A proline on a loop, flanked in the sequence by a methionine and an alanine, marked this site on a bacterial HTH LytTR-type domain-containing protein. Around it lay several lysines and arginines. The binder was a helical miniprotein of 74 residues. All structures and binding outcomes described here were computed, not measured.

Target sequence: MKITVEHVSVTENEVILRCPELDQEMLHILSLLRSGLQRLCVWNDEREVTLLTPDEMVYCESVDERTFVYAASTVYQTALSLAEVEGRYGETGCCRISKSAVVNLHHIRSLKSMPAGRIEAVLETGEKLLVSRHYAPLLRERLGL

Starting binder: NNRILPAREMKDILDEEVYKILRGVELSPDQTAQIAALLNGFDREIEEAGSMSYDTFMAELEANLAKLRAIINQ

A model of the two together, with the target as the first chain:
């Protein structure tokens, strides 16, 4: 598969799929693109609503039945539960790492073993999350380890 | 409510408390070994019990978490 990037003056970024037929491989790629464009409705502490792309989500935590969404430099809330985040964004890279946390695998920089079957996930932001032993096998599987 | 907790639920509660304590903590090799022994030991107690009342479990949990914190701070 050939991937080409053009640096052109546009008002909106474009993705162009060029293929002789929309076969199973191309349909899968289209499905991934559509899932990756599915924005999440979130709000900040001032109740200002915004829409996040899946890749803008670094990780989510549930605290006192509220779901916090951590972006690169800003923390939001969403109306989705962690189960709903996991279900909706699993194909775009979200993975459950504990009962109270979901991480976006695209933002993991490295992993480190922790005692009793746990894993430390170091994020590209420098933050460190702990993968509970129940979820450590899932994380390894998702990462091909 | 002093309901009876099954082993899986006890392990879930333990894992969430350990998450809060160990997240971002740097451990020496000696601390790593001590923590592994502590947590694997409590895990075995939970499996062997099969279930505990909520109050009994929370008392055991608090004792084990205190030991965990002591290891981290030493």
């Amino acid at each position: 598969m050939k991937i080409t990037v053009e640096h052109v003056s546009v008002t909106e970024n474009e993705v162009i799929l060029r293929c002789p037929e929309l076969d199973q491989e191309m349909l899968h790629i289209l499905s991934l693109l559509r899932s990756g464009l599915q924005r999440l409705c979130v709000w900040n502490d001032e109740r200002e609503v915004t829409l996040l792309t899946p890749d803008e989500m670094v990780y989510c935590e549930s605290v006192d039945e509220r779901t916090f969404v951590y972006a690169a430099s800003t923390v939001y809330q969403t109306a989705l539960s962690l189960a709903e985040v996991e279900g909706r964004y699993g194909e775009t890279g979200c993975c459950r790492i504990s009962k109270s946390a979901v991480v976006n695998l695209h933002h993991i920089r490295s992993l480190k073993s922790m005692p009793a079957g746990r894993i430390e996930a170091v994020l590209e932001t420098g933050e460190k999350l702990l993968v509970s032993r129940h979820y450590a096998p899932l994380l390894r599987e998702r990462l091909g380890l | 409510n002093n309901r009876i907790l099954p082993a899986r639920e006890m392990k879930d509660i333990l894992d969430e408390e350990v998450y809060k304590i160990l997240r971002g903590v740097e451990l020496s090799p000696d601390q790593t070994a001590q923590i592994a022994a502590l947590l694997n030991g409590f895990d075995r107690e939970i499996e062997e019990a099969g279930s505990m009342s909520y109050d009994t479990f929370m008392a055991e949990l608090e004792a084990n978490l205190a030991k965990l914190r002591a290891i981290i701070n030493q």

At the start, binder L27, T32 and I35 gathered around that proline, target P115, and binder L39 rested on target A116. The binder's acids formed salt bridges with the target's bases: D12 with K99, D15 with R118 and R133, E26 with K112 and K128, and D43 with R133. Each mutant was made from the working design, the best found up to that point, and compared with it.

In the model, T32F appeared to leave the binder better at binding the target. The threonine, on the second helix, had touched only target P115, whereas the phenylalanine lay across S113, M114 and P115. Binder A36 also met the proline. The broad ring probably covered more of this largely nonpolar patch, and the mutant became the working design.

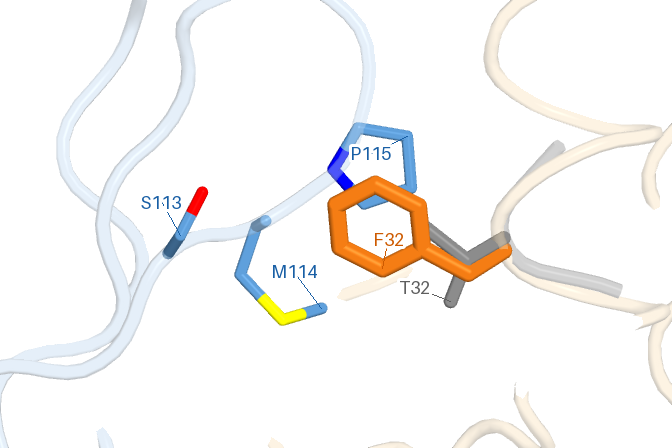
T32F beside target S113, M114 and P115, with the old side chain gray, the new one orange and target residues blue. Here and below, any dashes link polar atoms that lie close in one sampled model; the text follows the consensus of the predictions, so the two can differ.

The mutant with Y19K, R23D and F32W was predicted to bind far more weakly than the working design and was dropped. It could not be placed reliably on the target. Binder Y19 had hydrogen-bonded to target E61 and binder R23 had formed a salt bridge with it, so an acid at 23 may have been repelled, although any of the replacements could have been responsible.

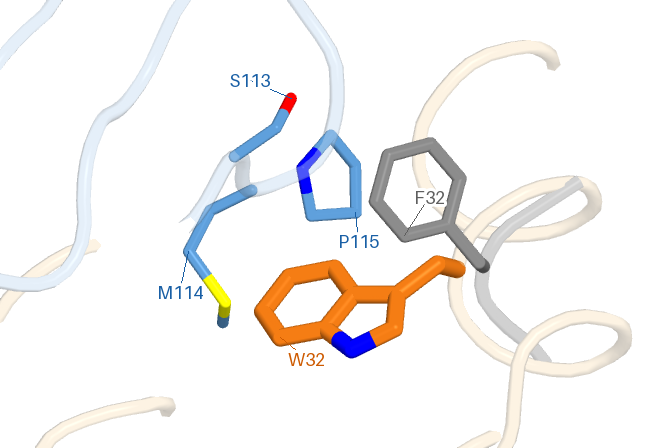
F32W, laid onto the earlier pose, beside target S113, M114 and P115.

D15P, Y19W and E26R together were expected to leave the binder far less able to bind. No dependable pose emerged. Binder D15 and E26 had both paired with target bases; proline may also have distorted the first helix, while arginine would have brought positive charge toward target K112 and K128. None was kept.

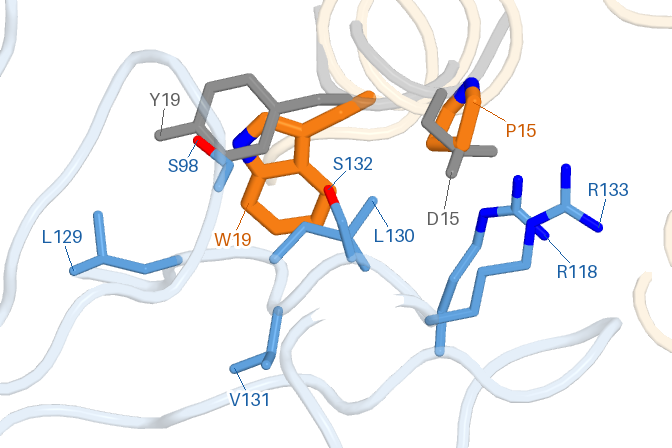
Y19W and D15P, laid onto the earlier pose, near target S98, R118, L130 and R133.

R23H, E26D and L39A appeared to make the modelled binding far worse and were set aside. In a shifted pose, binder H23 lay against target K128 but lacked the arginine's bonds to Y59, E61 and the K128 backbone. The shorter D26 lost its salt bridges, and A39 only grazed target A116 and R118. Lost reach may have been the common problem.

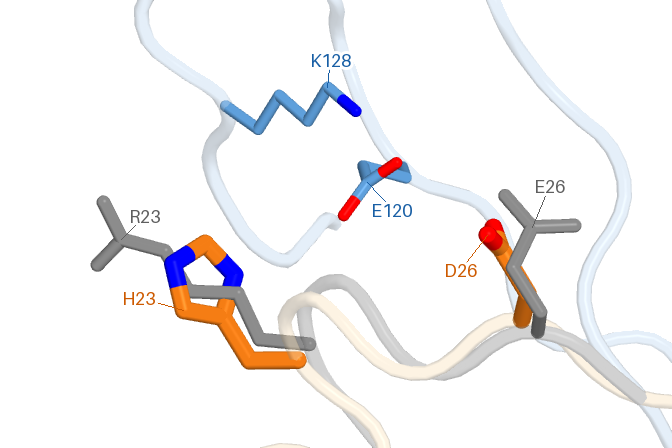
R23H and E26D near target E120 and K128, with the old binder laid onto the new pose.

E16Q alone gave weaker predicted binding than the working design. The glutamate, on the first helix, had hydrogen-bonded to target S100 and the K99 backbone, while the glutamine merely brushed L130. The binder shifted, and its D12 lost the salt bridge to target K99. The negative charge may have helped hold the helix near that lysine, and E16 stayed.

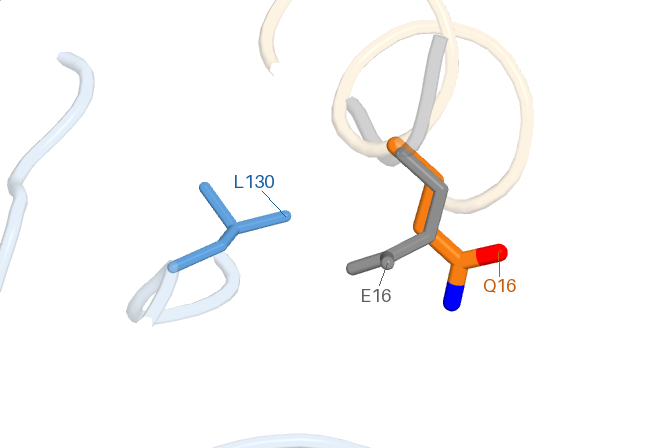
E16Q near target L130, with the old binder laid onto the new pose.

L27F was predicted to leave the binder far less able to bind. The leucine, in the loop between the interface helices, had rested on target P115. The mutant gave no trustworthy pose to explain the loss, but a rigid ring may not have fitted where binder F32 and I35 already surrounded the proline. Leucine was retained.

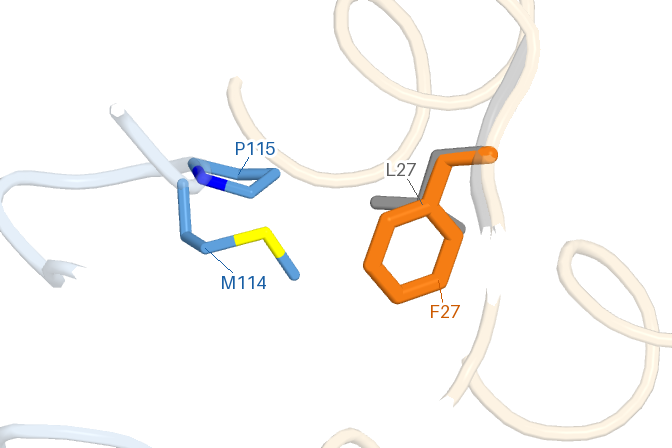
L27F, laid onto the earlier pose, beside target M114 and P115.

With Y19Q, E26Q and L27Y, the binder appeared far worse at binding in the model, and the mutant was discarded. Its placement was uncertain. It gave up a ring that had lain on target S98 and L130 and a charge that had paired with K112 and K128. It also put an aromatic at binder position 27 again, which might have been enough by itself.

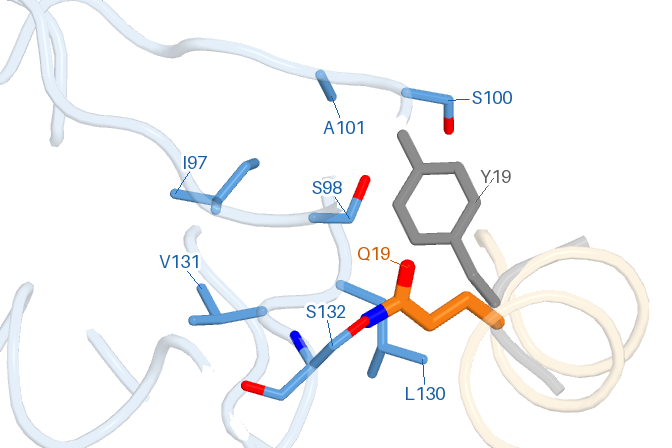
Y19Q, laid onto the earlier pose, near target S98, S100, L130 and S132.

Against the working design, the E26Y, N40W and D43Q mutant was computed to bind far more weakly and was not kept. The model found no convincing arrangement for it. Removing both acids ruled out their salt bridges to target K112, K128 and R133, while tryptophan added bulk where binder N40 had only skimmed target A116. These effects could not be separated.

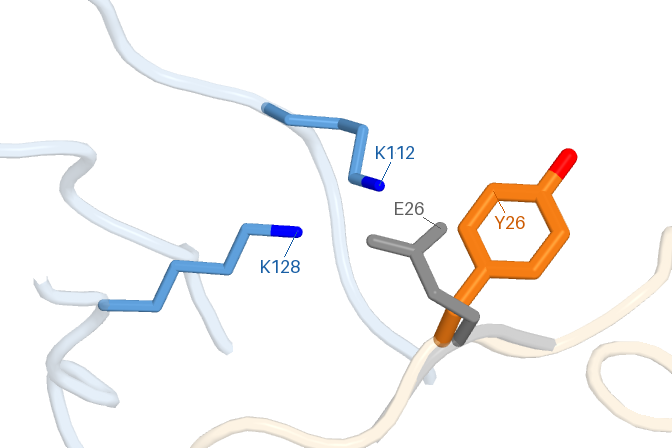
E26Y, laid onto the earlier pose, beside target K112 and K128.

E9D, K11D and L39M were expected to leave the binder better able to bind. On the first helix, D9 formed a salt bridge with target K99, where E9 had made no lasting contact. K11 had hardly reached target R133, but D11 paired with it and hydrogen-bonded to H134, plausibly turning repulsion into attraction. On the second helix, M39 touched target R118 as well as A116. The pose shifted, bringing binder Y19 onto target M114 and E120 at the cost of the salt bridges from binder D12 to K99 and from binder D15 to R133. All three replacements entered the working design, their individual shares unknown.

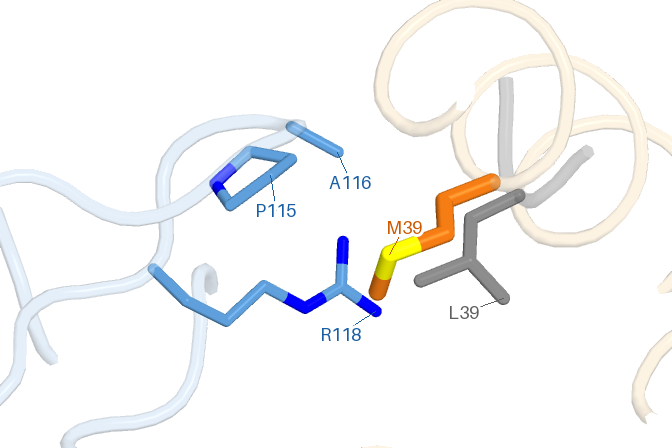
L39M beside target P115, A116 and R118.

In the model, L22I, F32S and D43E appeared to leave binding far worse, and they were rejected. Binder I22 still touched target M114, and E43 kept the aspartate's salt bridges, now to both R118 and R133. S32, however, scarcely reached target P115, and binder A36 and N40 lost their contacts with that loop. Losing the ring was the likeliest cause, though it was not tested alone.

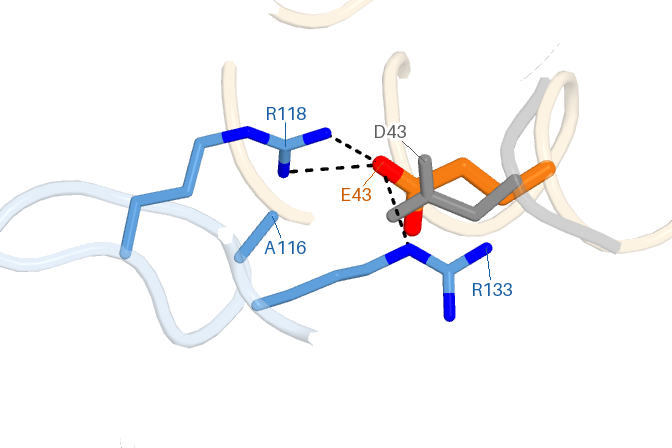
D43E beside target A116, R118 and R133.

D43A by itself was predicted to bind more weakly than the working design and was not adopted. The aspartate on the second helix had engaged target R118 and R133, while alanine made no stable contact. Binder D15 also came away from target L130, and binder N40 from A116. The arginines apparently benefited from a nearby acid, and nothing here replaced the one removed.

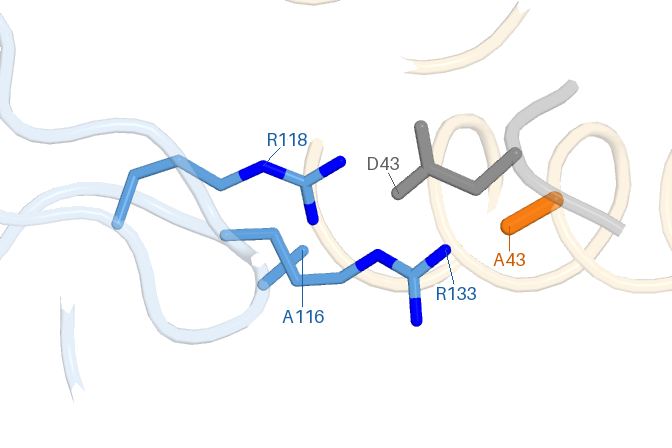
D43A beside target A116, R118 and R133.

The D11W, Y19L and N40F mutant was expected to be far less able to bind and was dropped. Binder W11 lost the aspartate's bonds to target R133 and H134. L19 kept target L130 and touched S132 but gave up M114 and E120, and F40 hardly met A116. The nonpolar side chains seemingly found too little packing to repay the lost polar contacts.

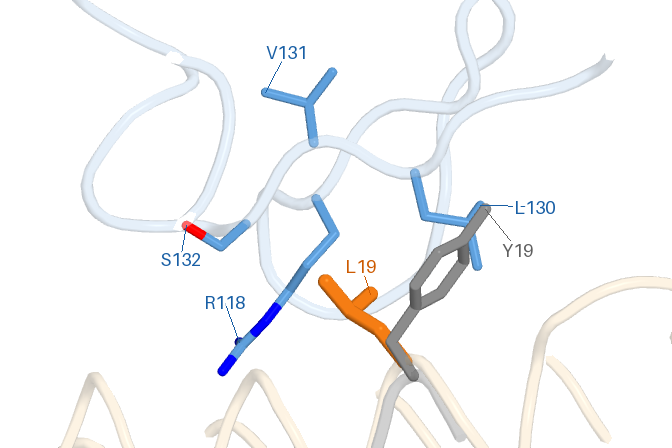
Y19L near target R118, L130 and S132, with the old binder laid onto the new pose.

Y19D, M39L and E47R appeared to worsen the modelled binding, so the working design stood. Binder L39 still touched target A116 and R118, and position 47 had little contact before or after. The clearest change was at D19, which kept only target L130; a short acid probably could not span to M114 and was a poor partner for E120.

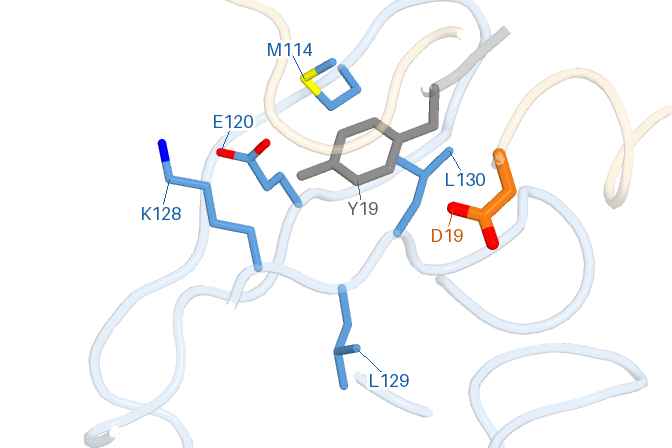
Y19D near target M114, E120, K128 and L130.

The D43I mutant was computed to bind far more weakly than the working design and was set aside. Isoleucine lay against target R133 but could form neither salt bridge, and new pairings of binder D11 with target R118 and binder D12 with K99 did not compensate. The contacts did not explain why it fared worse than alanine.

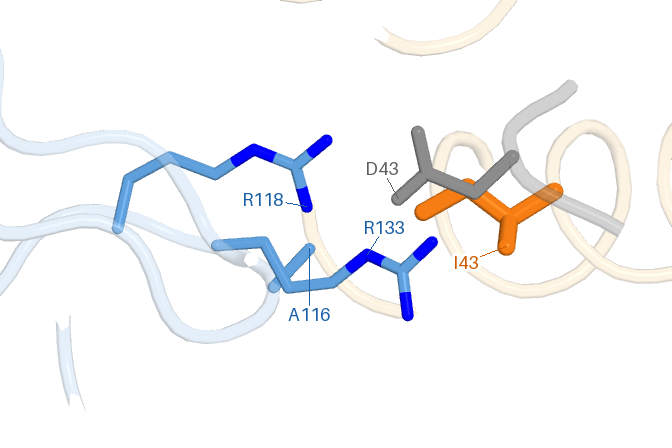
D43I beside target A116, R118 and R133.

D11Y, I35K and D43G were predicted to leave the binder far less able to bind, and none was carried forward. With no reliable pose, only the old contacts offered clues. Two acids that had paired with target R133 were gone, lysine put a charge where I35 had covered target P115, and glycine may have loosened the second helix.

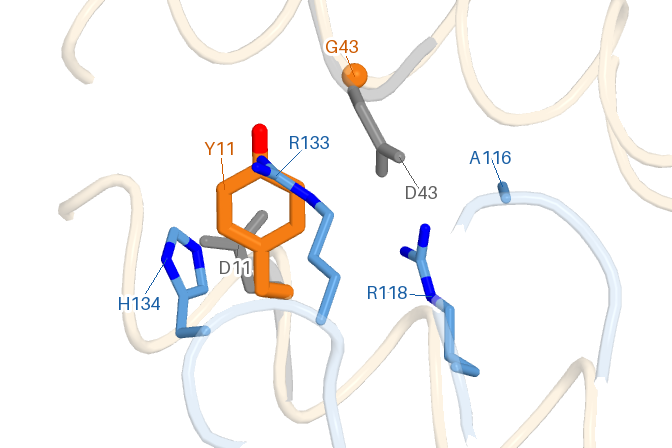
D11Y and D43G, laid onto the earlier pose, near target A116, R118, R133 and H134.

In the model, D9E, Y19W and M39L appeared to leave the binder about as good at binding as before. Binder W19 spread over target M114, E120, K128, L129 and L130, though without the tyrosine's hydrogen bond. E9 lost target K99, and L39 lost R118. The wider packing may have offset those losses, and the working design was unchanged.

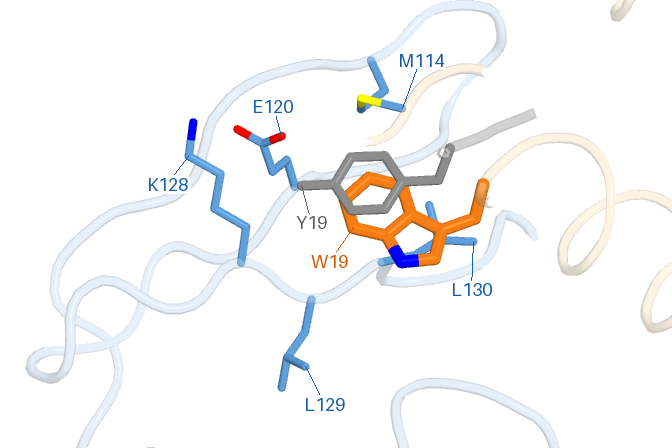
Y19W beside target M114, E120, K128, L129 and L130.

The A7P, D11H and F32Y mutant was predicted to bind more weakly and was not kept. Binder Y32 gained a hydrogen bond to the target's M114 backbone but left S113. H11 hydrogen-bonded to target R133 without the former salt bridge or the contact with H134. Position 7 stayed off the interface, although proline could have disturbed the first helix.

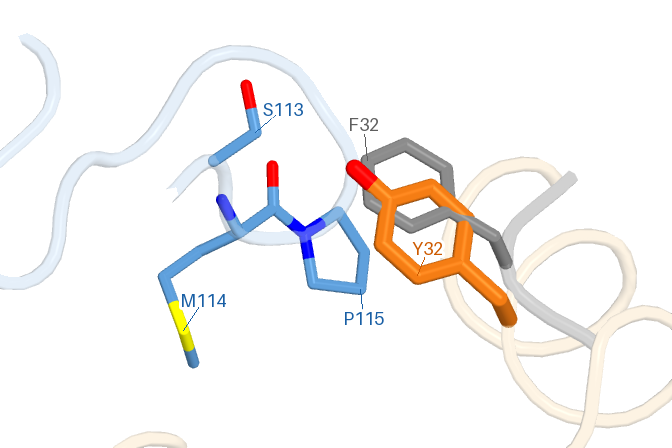
F32Y beside target S113, M114 and P115.

L22E, A36S and D43A were expected to leave the binder better able to bind, and all were adopted. Binder E22 kept the leucine's contact with target M114 and added a salt bridge to R118, which binder D15 gave up. S36 stayed on target P115 and hydrogen-bonded to the A116 backbone. A43 only brushed target R133, while binder R8 gained a hydrogen bond to H134. Since D43A alone had been unfavorable, the gain probably came from one or both of its companions, with E22 perhaps supplying the charge that R118 had lost.

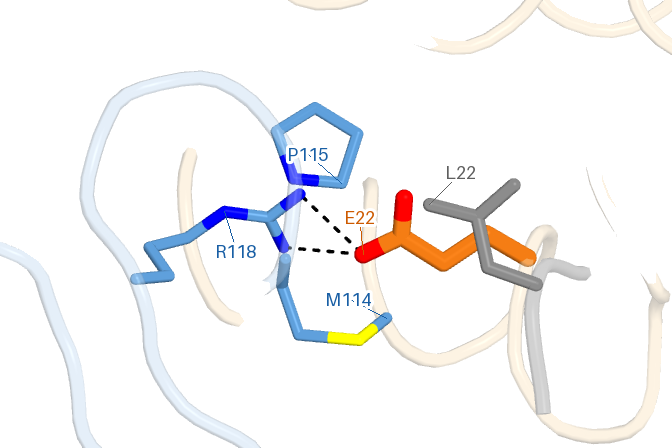
L22E beside target M114, P115 and R118.

That mutant was the best design overall, with a confidently modelled interface and far better predicted binding than the start. It carried E9D, K11D, L22E, T32F, A36S, L39M and D43A.

Final binder: NNRILPARDMDDILDEEVYKIERGVELSPDQFAQISALMNGFAREIEEAGSMSYDTFMAELEANLAKLRAIINQ

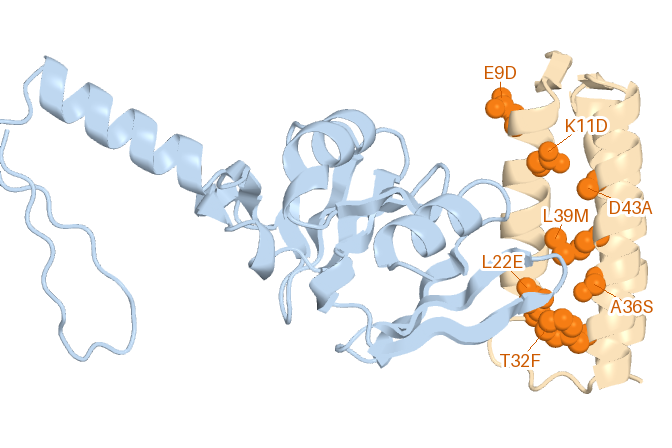
The final complex, with the target pale blue, the binder pale orange and side chains that differ from the start as orange spheres.

The predictions favored a closely fitted, mostly nonpolar cover for target S113 through A116. Phenylalanine at binder position 32 was the only gain isolated by a single replacement, and it worked alongside L27, I35, a small hydrogen-bonding serine at 36 and methionine at 39. At position 19 they favored a large aromatic spanning target M114, E120 and L130: tyrosine, or tryptophan in one combination.

Around that core, they favored binder acids facing target bases: D9 at K99, D11 and D15 at R133, and E22 at R118, with binder R8 hydrogen-bonding to target H134 and Y135. They disfavored phenylalanine at 27, isoleucine at 43 and, in the earlier pose, glutamine at 16. The acid at 43 was given up without a net loss only in a mutant that placed another beside R118. On the weaker evidence of combined replacements, they also argued against shrinking 19 or 32, removing the acid at 11, charging 35, and putting proline or glycine in the interface helices.